The target is a YCII-related domain-containing protein from Actinomycetes.

Target sequence: MHVLVLGRDGPQFVHEEHPLHEEHQAYMDRWLPRLLARGPLLSPDEHEGSVHVVRVDDPHMGHAFAFEEPFAAAGWYAAVTVTPYLPLTDGTMWDRPRAPRGTRSSFVTATSTPGGTYDDWVFAGSLLDADGLVVGFAGALDLTEHEAAARVPGAEVSRWRRGGRDQEV

Starting binder sequence: SVEDLIEDTKFMVKVLEKNVEAVGLPEHKETYEKLKKKYEKLAAEYNPDEVEKEFKKFGKLMREMIKFFAELAAILEARRQ

Folding the sequences together gives this model.
């Protein structure tokens, strides 16, 4: 199964250089074989949260991933949510086509699933409740917030970028 | 891996069941039962190398069916409001 893990930065989050930034990356390196996607939520250019989509064996492993993570464990998040997730895209964000450097990207959540295919999504999937009922949708697009909002009417849209060690300005 | 593909498909069968139940119409239960039996047959009868291609095809069908029943369940819930 998969989970979507959302972190919202709390007042203790340190944006400047700090040892926990490397510890966070090292933690994600250990989970990399299970990651479908990762990246920060931005507002407008400052880190405001995090998005991870991870393959887990059960909900307990999903919880362990989300709360043993160094930022979460240090209390740097004001909120962490772990939601069962059904991928609608094939492969990981690293397997899928990448937009040109400097392209703006957006993270989208909605209560209904967009129609059509997801070939141009970075990642996309259904949000599930604990019983497996579809209760929403989440994904990312290489579109600006304005363009993403037009693509998925009624969605909540955040600026996002691809995370990981190889991600640059 | 083939094991991941089998487990992902098994999970999709469980998700399909819940979203068919949420629709609550008897005619769709037969569709679910047919898809569940197809999963069970694929899991039991094929060697791992042949099964990978069929599980990928079946997984795509399962995603479409789950999306369909989820949309239908949402429409029916909105009408009850």

Every structure and every verdict on binding here comes from computation, not from measurement.

## Mutant 1: position 42

The binder receives glutamate in place of Leu42, a helix 2 residue with no lasting hold on the target. When introduced into this binder, the substitution greatly improves predicted binding, and the mutant becomes the working design.

Glu42 also makes no steady contact, but the binder shifts. Its Phe11 and Phe69 gain packing on target Leu86, and its Ile66 moves from Leu86 to Leu88, while its Arg63 lets go of target Pro87 and Leu88. The benefit is presumably indirect, arising from how the helices sit.

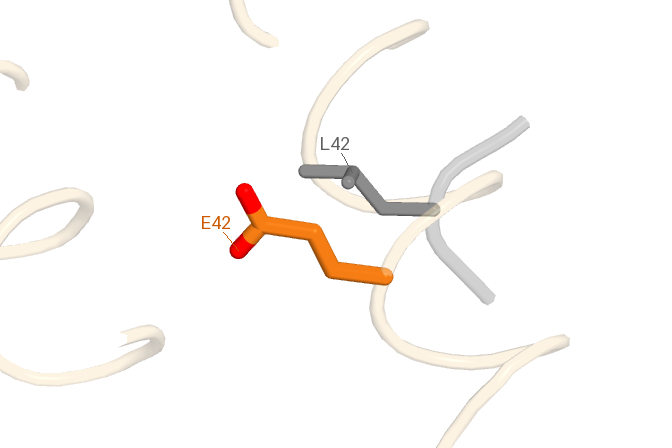
Glutamate in place of Leu42, with the old side chain gray and the new one orange; target residues, blue in the close-ups, are too distant to appear here. Throughout, dashed lines are the polar contacts of just the one model drawn; the text follows the consensus of the predictions, so the two can differ.

## Mutant 2: positions 8 and 63

Tryptophan replaces binder Asp8 and lysine replaces Arg63, residues that form salt bridges with target Arg55 and Asp90, respectively. With both installed, the binder is predicted to be about equivalent, and the working design stands.

Trp8 lies along target Pro87 through Asp90 and hydrogen-bonds to the Pro87 backbone. Lys63 finds no steady partner, and binder Asp4 stops packing on Arg55. The new aromatic contact may simply offset the lost charge pairs.

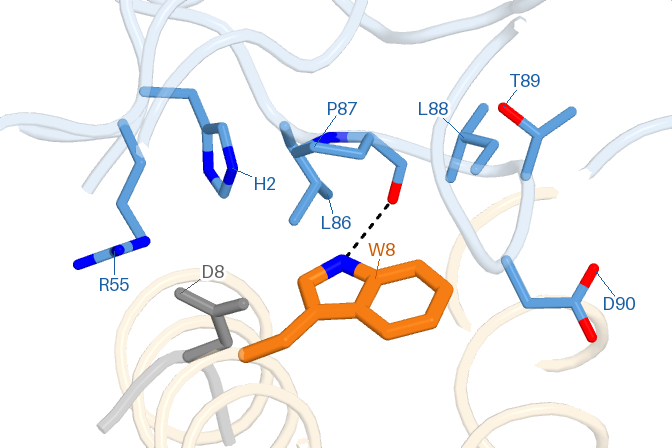
Tryptophan in place of Asp8, with target Arg55 and Leu86 through Asp90.

## Mutant 3: position 18

Here arginine is examined in place of binder Lys18, which rests on the target loop at Asp131, Gly132 and Leu133. Predicted binding is essentially unaffected, and the lysine stays.

Arg18 touches the same residues, although binder Phe11 slips off target Leu86. Either long, positive side chain seems able to lie beside this aspartate-bearing loop.

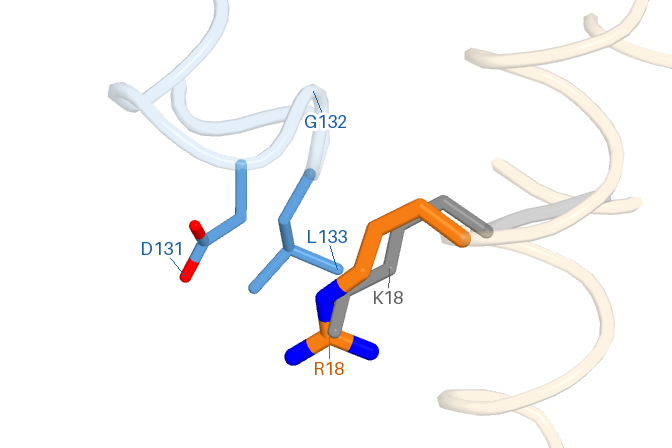
Arginine in place of Lys18, with target Asp131, Gly132 and Leu133.

## Mutant 4: position 73

Glycine takes the place of Ala73, which packs on target Val134 from the binder's helix 3. The substitution impairs predicted binding and is set aside.

Gly73 only grazes Val134, and binder Phe11 loses target Leu86. The alanine methyl group probably fills a useful space, and glycine's flexibility may also weaken the helix.

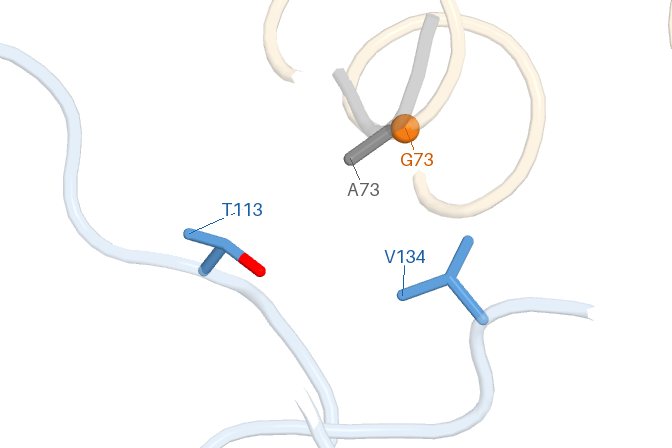
Glycine in place of Ala73, with target Thr113 and Val134.

## Mutant 5: positions 11 and 19

This mutant has glutamate in place of Phe11 and leucine in place of Asn19, both in helix 1. Phe11 packs on target Met1, Leu86 and Leu128; Asn19 packs on target Leu133 and hydrogen-bonds to the backbone of Gly132 and Val134. With the pair installed, the binder is expected to be far inferior, and neither is kept.

No reliable binding arrangement emerges. Glutamate would put a charge on a nonpolar patch, and leucine cannot make side-chain hydrogen bonds, so either could be responsible.

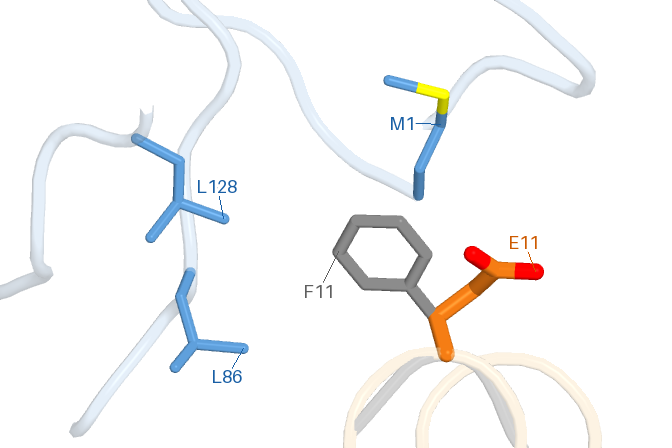
Glutamate in place of Phe11, overlaid on the working design's pose, with target Met1, Leu86 and Leu128.

## Mutant 6: position 80

Aspartate is examined in place of binder Arg80, which hydrogen-bonds to the backbone of target Val134. Predicted binding is diminished, so the arginine remains.

Asp80 has no stable contact, and binder Phe11 again leaves target Leu86. Aspartate likely lacks both the reach and the donor groups that arginine offers a backbone carbonyl.

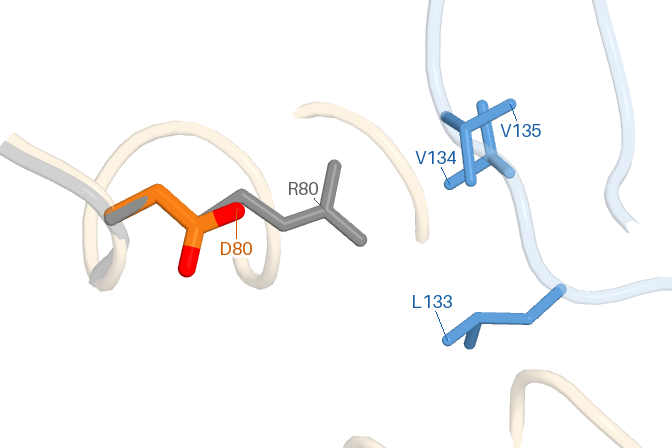
Aspartate in place of Arg80, with target Leu133, Val134 and Val135.

## Mutant 7: position 8

Tryptophan in place of binder Asp8, a salt-bridge partner of target Arg55, is now tried alone. It has little effect on predicted binding and is not adopted.

Trp8 again covers target Pro87 through Asp90 and bonds to the Pro87 backbone, while binder Asp4 loses its packing on Arg55. The exchange appears to be even. Since mutant 2 fares similarly, Arg63 probably contributes little, at least alongside Trp8.

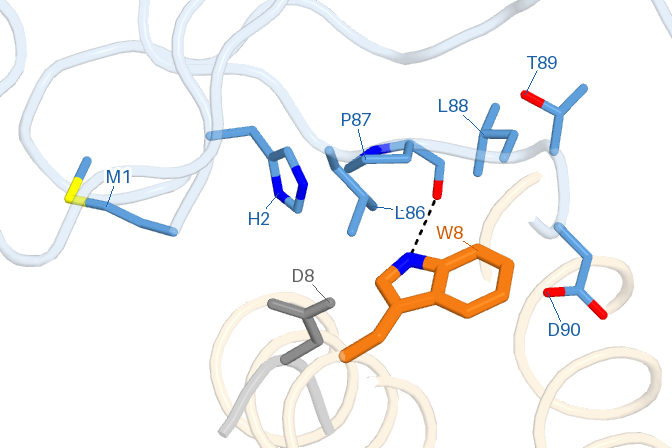
Tryptophan in place of Asp8, with target Met1, His2 and Leu86 through Asp90.

## Mutant 8: positions 19 and 77

Leucine replaces binder Asn19, which bonds to target Gly132 and Val134. Glycine replaces binder Glu77, which packs on target Ser112 and hydrogen-bonds to the Thr113 backbone. So equipped, the binder is predicted to be much poorer, and the working design stays.

Its position on the target becomes uncertain. Both substitutions remove polar attachments to target loops, and their effects cannot be separated.

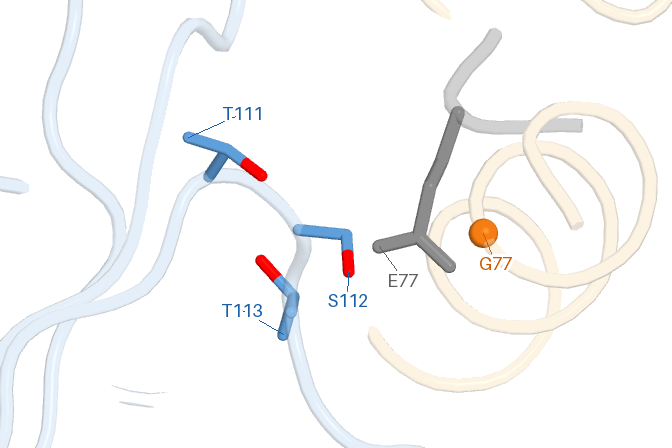
Glycine in place of Glu77, with target Thr111, Ser112 and Thr113.

## Mutant 9: position 11

Here tyrosine stands in place of binder Phe11, whose ring meets target Met1, Leu86 and Leu128. Computed binding is about the same, and phenylalanine is retained.

Tyr11 keeps only the Met1 contact. An aromatic ring may be enough here, though the contacts do not explain why leaving the leucines costs so little.

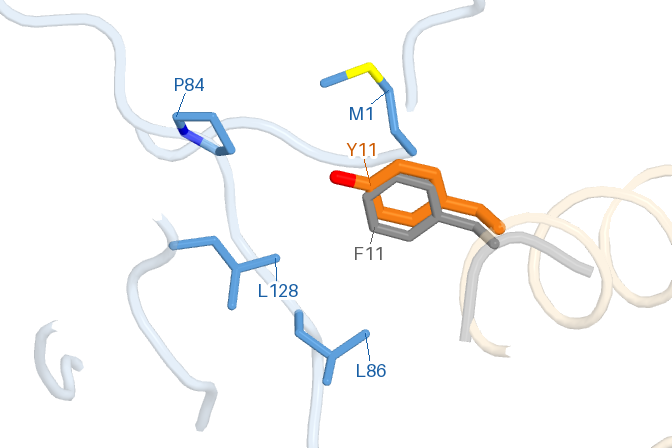
Tyrosine in place of Phe11, with target Met1, Pro84, Leu86 and Leu128.

## Mutant 10: positions 19 and 77

The binder takes arginine in place of Asn19 and leucine in place of Glu77, whose hydrogen bonds go to target Gly132 and Val134 and to Thr113, respectively. Together they severely impair predicted binding and are discarded.

The complex cannot be modelled with confidence. Arginine can donate hydrogen bonds but may be too long for the asparagine's site, while leucine cannot reproduce the glutamate's polar contact.

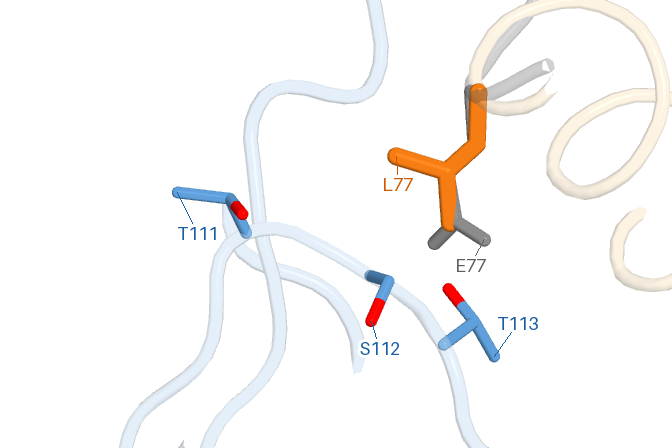
Leucine in place of Glu77, overlaid on the working design's pose, with target Thr111, Ser112 and Thr113.

## Mutant 11: positions 4 and 19

Glutamine replaces binder Asp4, which packs and forms a salt bridge with target Arg55, and leucine replaces Asn19 at the target's Gly132–Val134 loop. With these installed, the binder is expected to be far weaker, and neither is carried forward.

Again no dependable pose is found. Leu19 has now fared badly with different companions, which points toward the loss of the asparagine without isolating it.

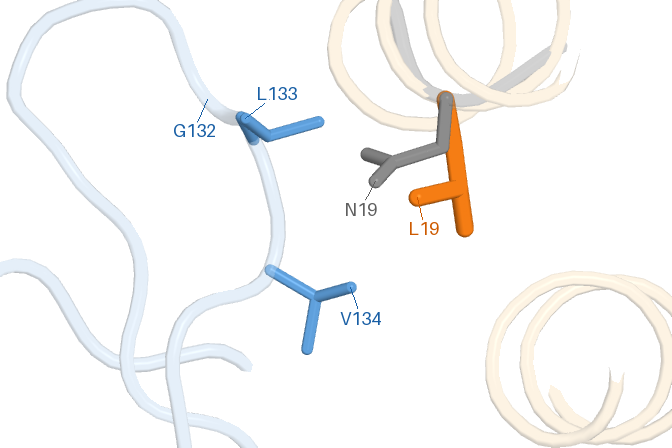
Leucine in place of Asn19, overlaid on the working design's pose, with target Gly132, Leu133 and Val134.

## Mutant 12: position 15

Leucine is examined in place of binder Val15, which sits on the target's strand residues Leu86 and Leu128. Predicted binding is sharply diminished, and valine stays.

Leu15 keeps those contacts and reaches target Gly132, while binder Arg63 and Leu76 gain packing on target Asp90 and Val134. However, binder Phe11 loses both leucines and Lys18 loses Gly132. The larger side chain probably crowds a snug site and displaces its neighbors.

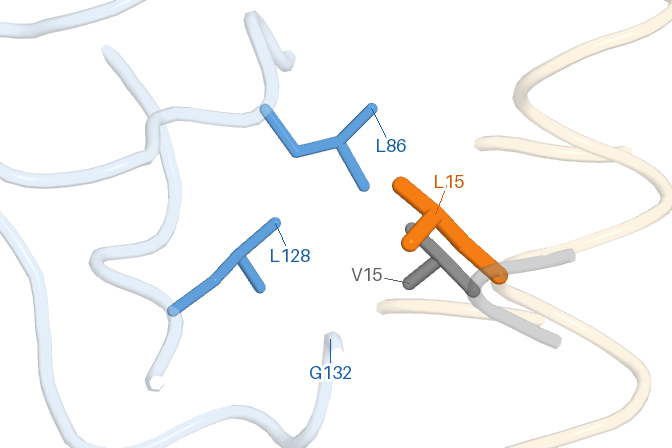
Leucine in place of Val15, with target Leu86, Leu128 and Gly132.

## Mutant 13: positions 12 and 22

Leucine replaces binder Met12, which packs on target Leu86, and tyrosine replaces Ala22, which just brushes target Leu133. Introduced together, they greatly impair predicted binding and are dropped.

Leu12 still meets Leu86 and Tyr22 now packs on Leu133, but binder Phe11 and Ile66 lose target Leu86 and Leu88, respectively. Either the branched leucine or the bulky ring may disturb the fit.

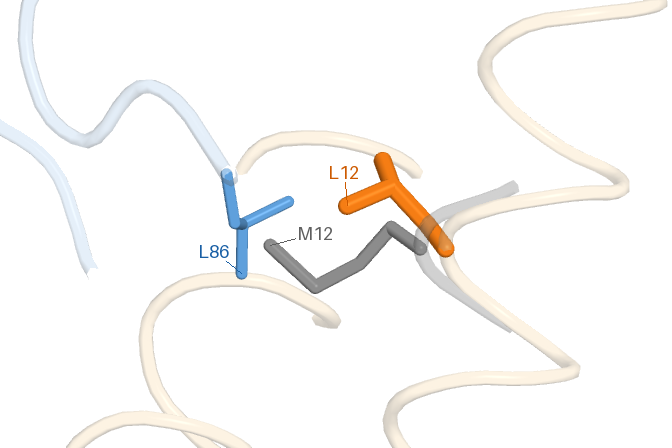
Leucine in place of Met12, with target Leu86.

## Mutant 14: positions 12 and 70

This mutant has alanine in place of Met12, which touches target Leu86, and leucine in place of Ala70, a helix 3 residue without steady contact in the working design. With both installed, the binder is predicted to be superior, and it becomes the new working design.

Ala12 makes no lasting contact, whereas Leu70 packs on target Leu88 and Tyr118. Binder Ile66 gains target Leu86 as Phe11 gives it up, and Phe69 gains target Leu128. Leucine may fill a vacant nonpolar space while alanine makes room for repacking, but the credit belongs to the pair.

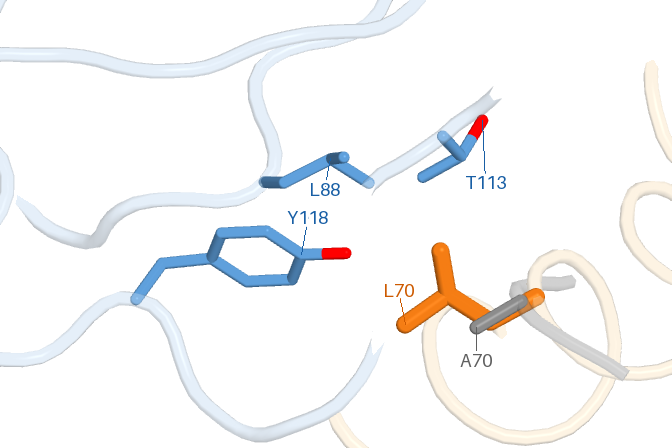
Leucine in place of Ala70, with target Leu88, Thr113 and Tyr118.

## Mutant 15: positions 18 and 22

Here leucine replaces binder Lys18, which lies on target Asp131 through Leu133, and phenylalanine replaces Ala22, at the fringe of Leu133. Predicted binding is greatly diminished, and both are rejected.

The binder has no well-defined placement. Both mutants with a ring at position 22 do poorly, suggesting limited room, although losing a positive charge beside Asp131 could also matter.

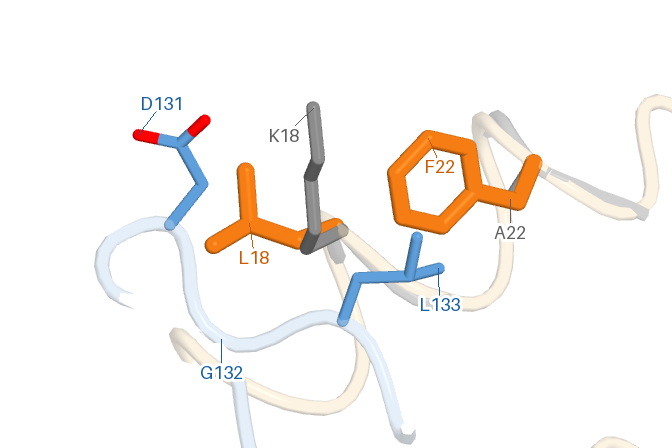
Leucine in place of Lys18 and phenylalanine in place of Ala22, overlaid on the working design's pose, with target Asp131, Gly132 and Leu133.

## Mutant 16: positions 4 and 76

Asparagine replaces binder Asp4, which pairs with target Arg55, and methionine replaces Leu76, which packs on target Val134. These substitutions have little effect on predicted binding, and the working design is unchanged.

Asn4 touches Arg55 without a salt bridge, Met76 keeps Val134, and binder Lys18 comes away from its target loop. The charge at position 4 thus appears dispensable, which strengthens the suspicion of Leu19 in mutant 11.

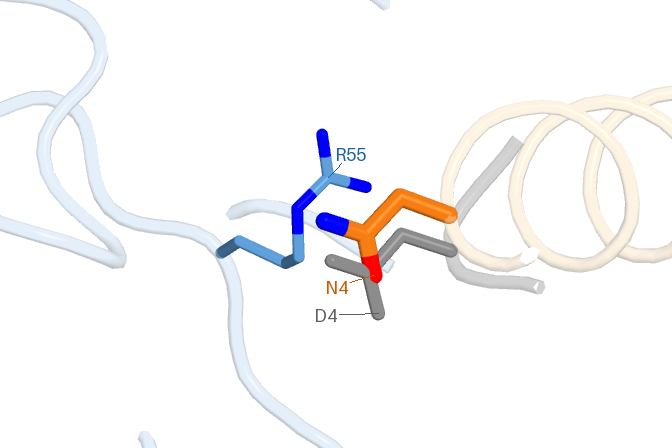
Asparagine in place of Asp4, with target Arg55.

## Mutant 17: positions 19 and 70

The binder receives aspartate in place of Asn19, which bonds to target Gly132 and Val134, and arginine in place of Leu70, which packs on target Leu88 and Tyr118. It is predicted to be far inferior, and neither substitution is kept.

No convincing complex is obtained. Aspartate matches asparagine in size but lacks its hydrogen-bond donor, and arginine brings charge to a largely nonpolar site. Either could account for the loss.

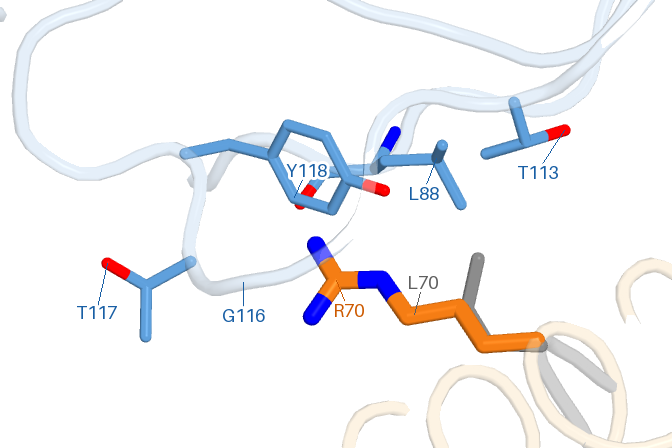
Arginine in place of Leu70, overlaid on the working design's pose, with target Leu88, Thr113, Gly116, Thr117 and Tyr118.

## Mutant 18: positions 8 and 19

Leucine is examined in place of binder Asp8, a partner of target Arg55, together with glutamine in place of Asn19 at the target's Gly132–Val134 loop. Predicted binding falls steeply, and the working design stands.

The pose is again unresolved. Because position 8 tolerates tryptophan, glutamine is the likelier cause: it keeps the amide, but its extra methylene may put that group out of register with the target backbone.

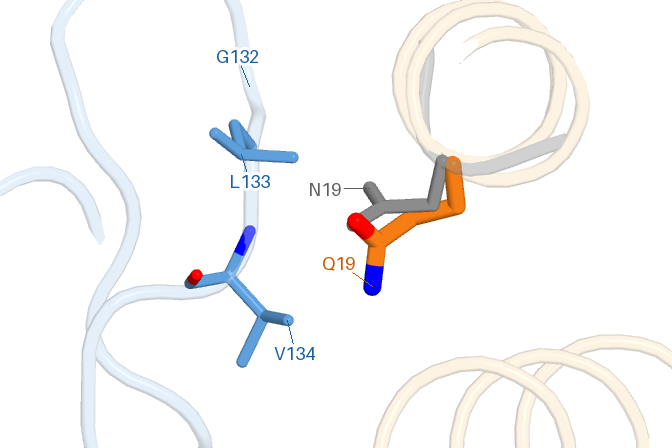
Glutamine in place of Asn19, overlaid on the working design's pose, with target Gly132, Leu133 and Val134.

## What the target wants

The best design is mutant 14, which carries Ala12, Glu42 and Leu70 and is predicted to bind far better than the starting binder.

Final binder sequence: SVEDLIEDTKFAVKVLEKNVEAVGLPEHKETYEKLKKKYEKEAAEYNPDEVEKEFKKFGKLMREMIKFFLELAAILEARRQ

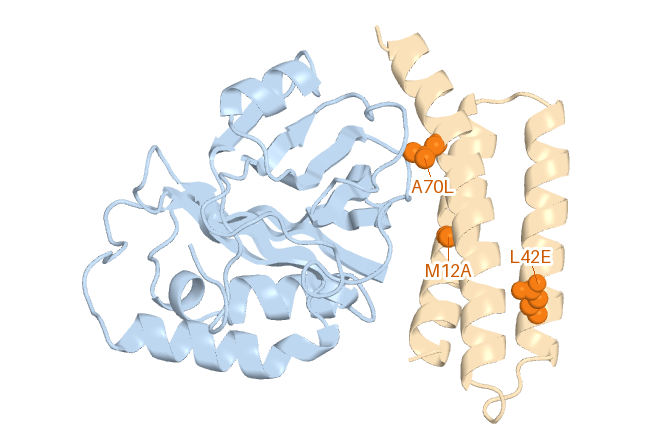
The final complex, with the target pale blue, the binder pale orange and the side chains that differ from the start as orange spheres.

The predictions favor a closely fitted nonpolar face on binder helices 1 and 3, covering target Leu86, Leu88, Tyr118, Leu128 and Val134. It has an aromatic ring at position 11, compact valine at 15, Ile66 and Phe69, leucine at 70 paired with alanine at 12, alanine at 73, and leucine or methionine at 76. Away from the interface, glutamate is strongly preferred to leucine at 42.

They also favor polar side chains that reach the target's loop backbone: Asn19 at Gly132 and Val134, Arg80 at Val134, and probably Glu77 at Thr113. Every mutant lacking Asn19 is predicted to be far worse, though each also carries another substitution. The salt bridges to target Arg55 look more negotiable, and binder position 18 accepts lysine or arginine.

The changes to avoid are extra bulk at 15, glycine at 73, aspartate at 80 and replacement of Asn19. On less direct evidence, the predictions also disfavor rings at 22 and charges at 11 or 70.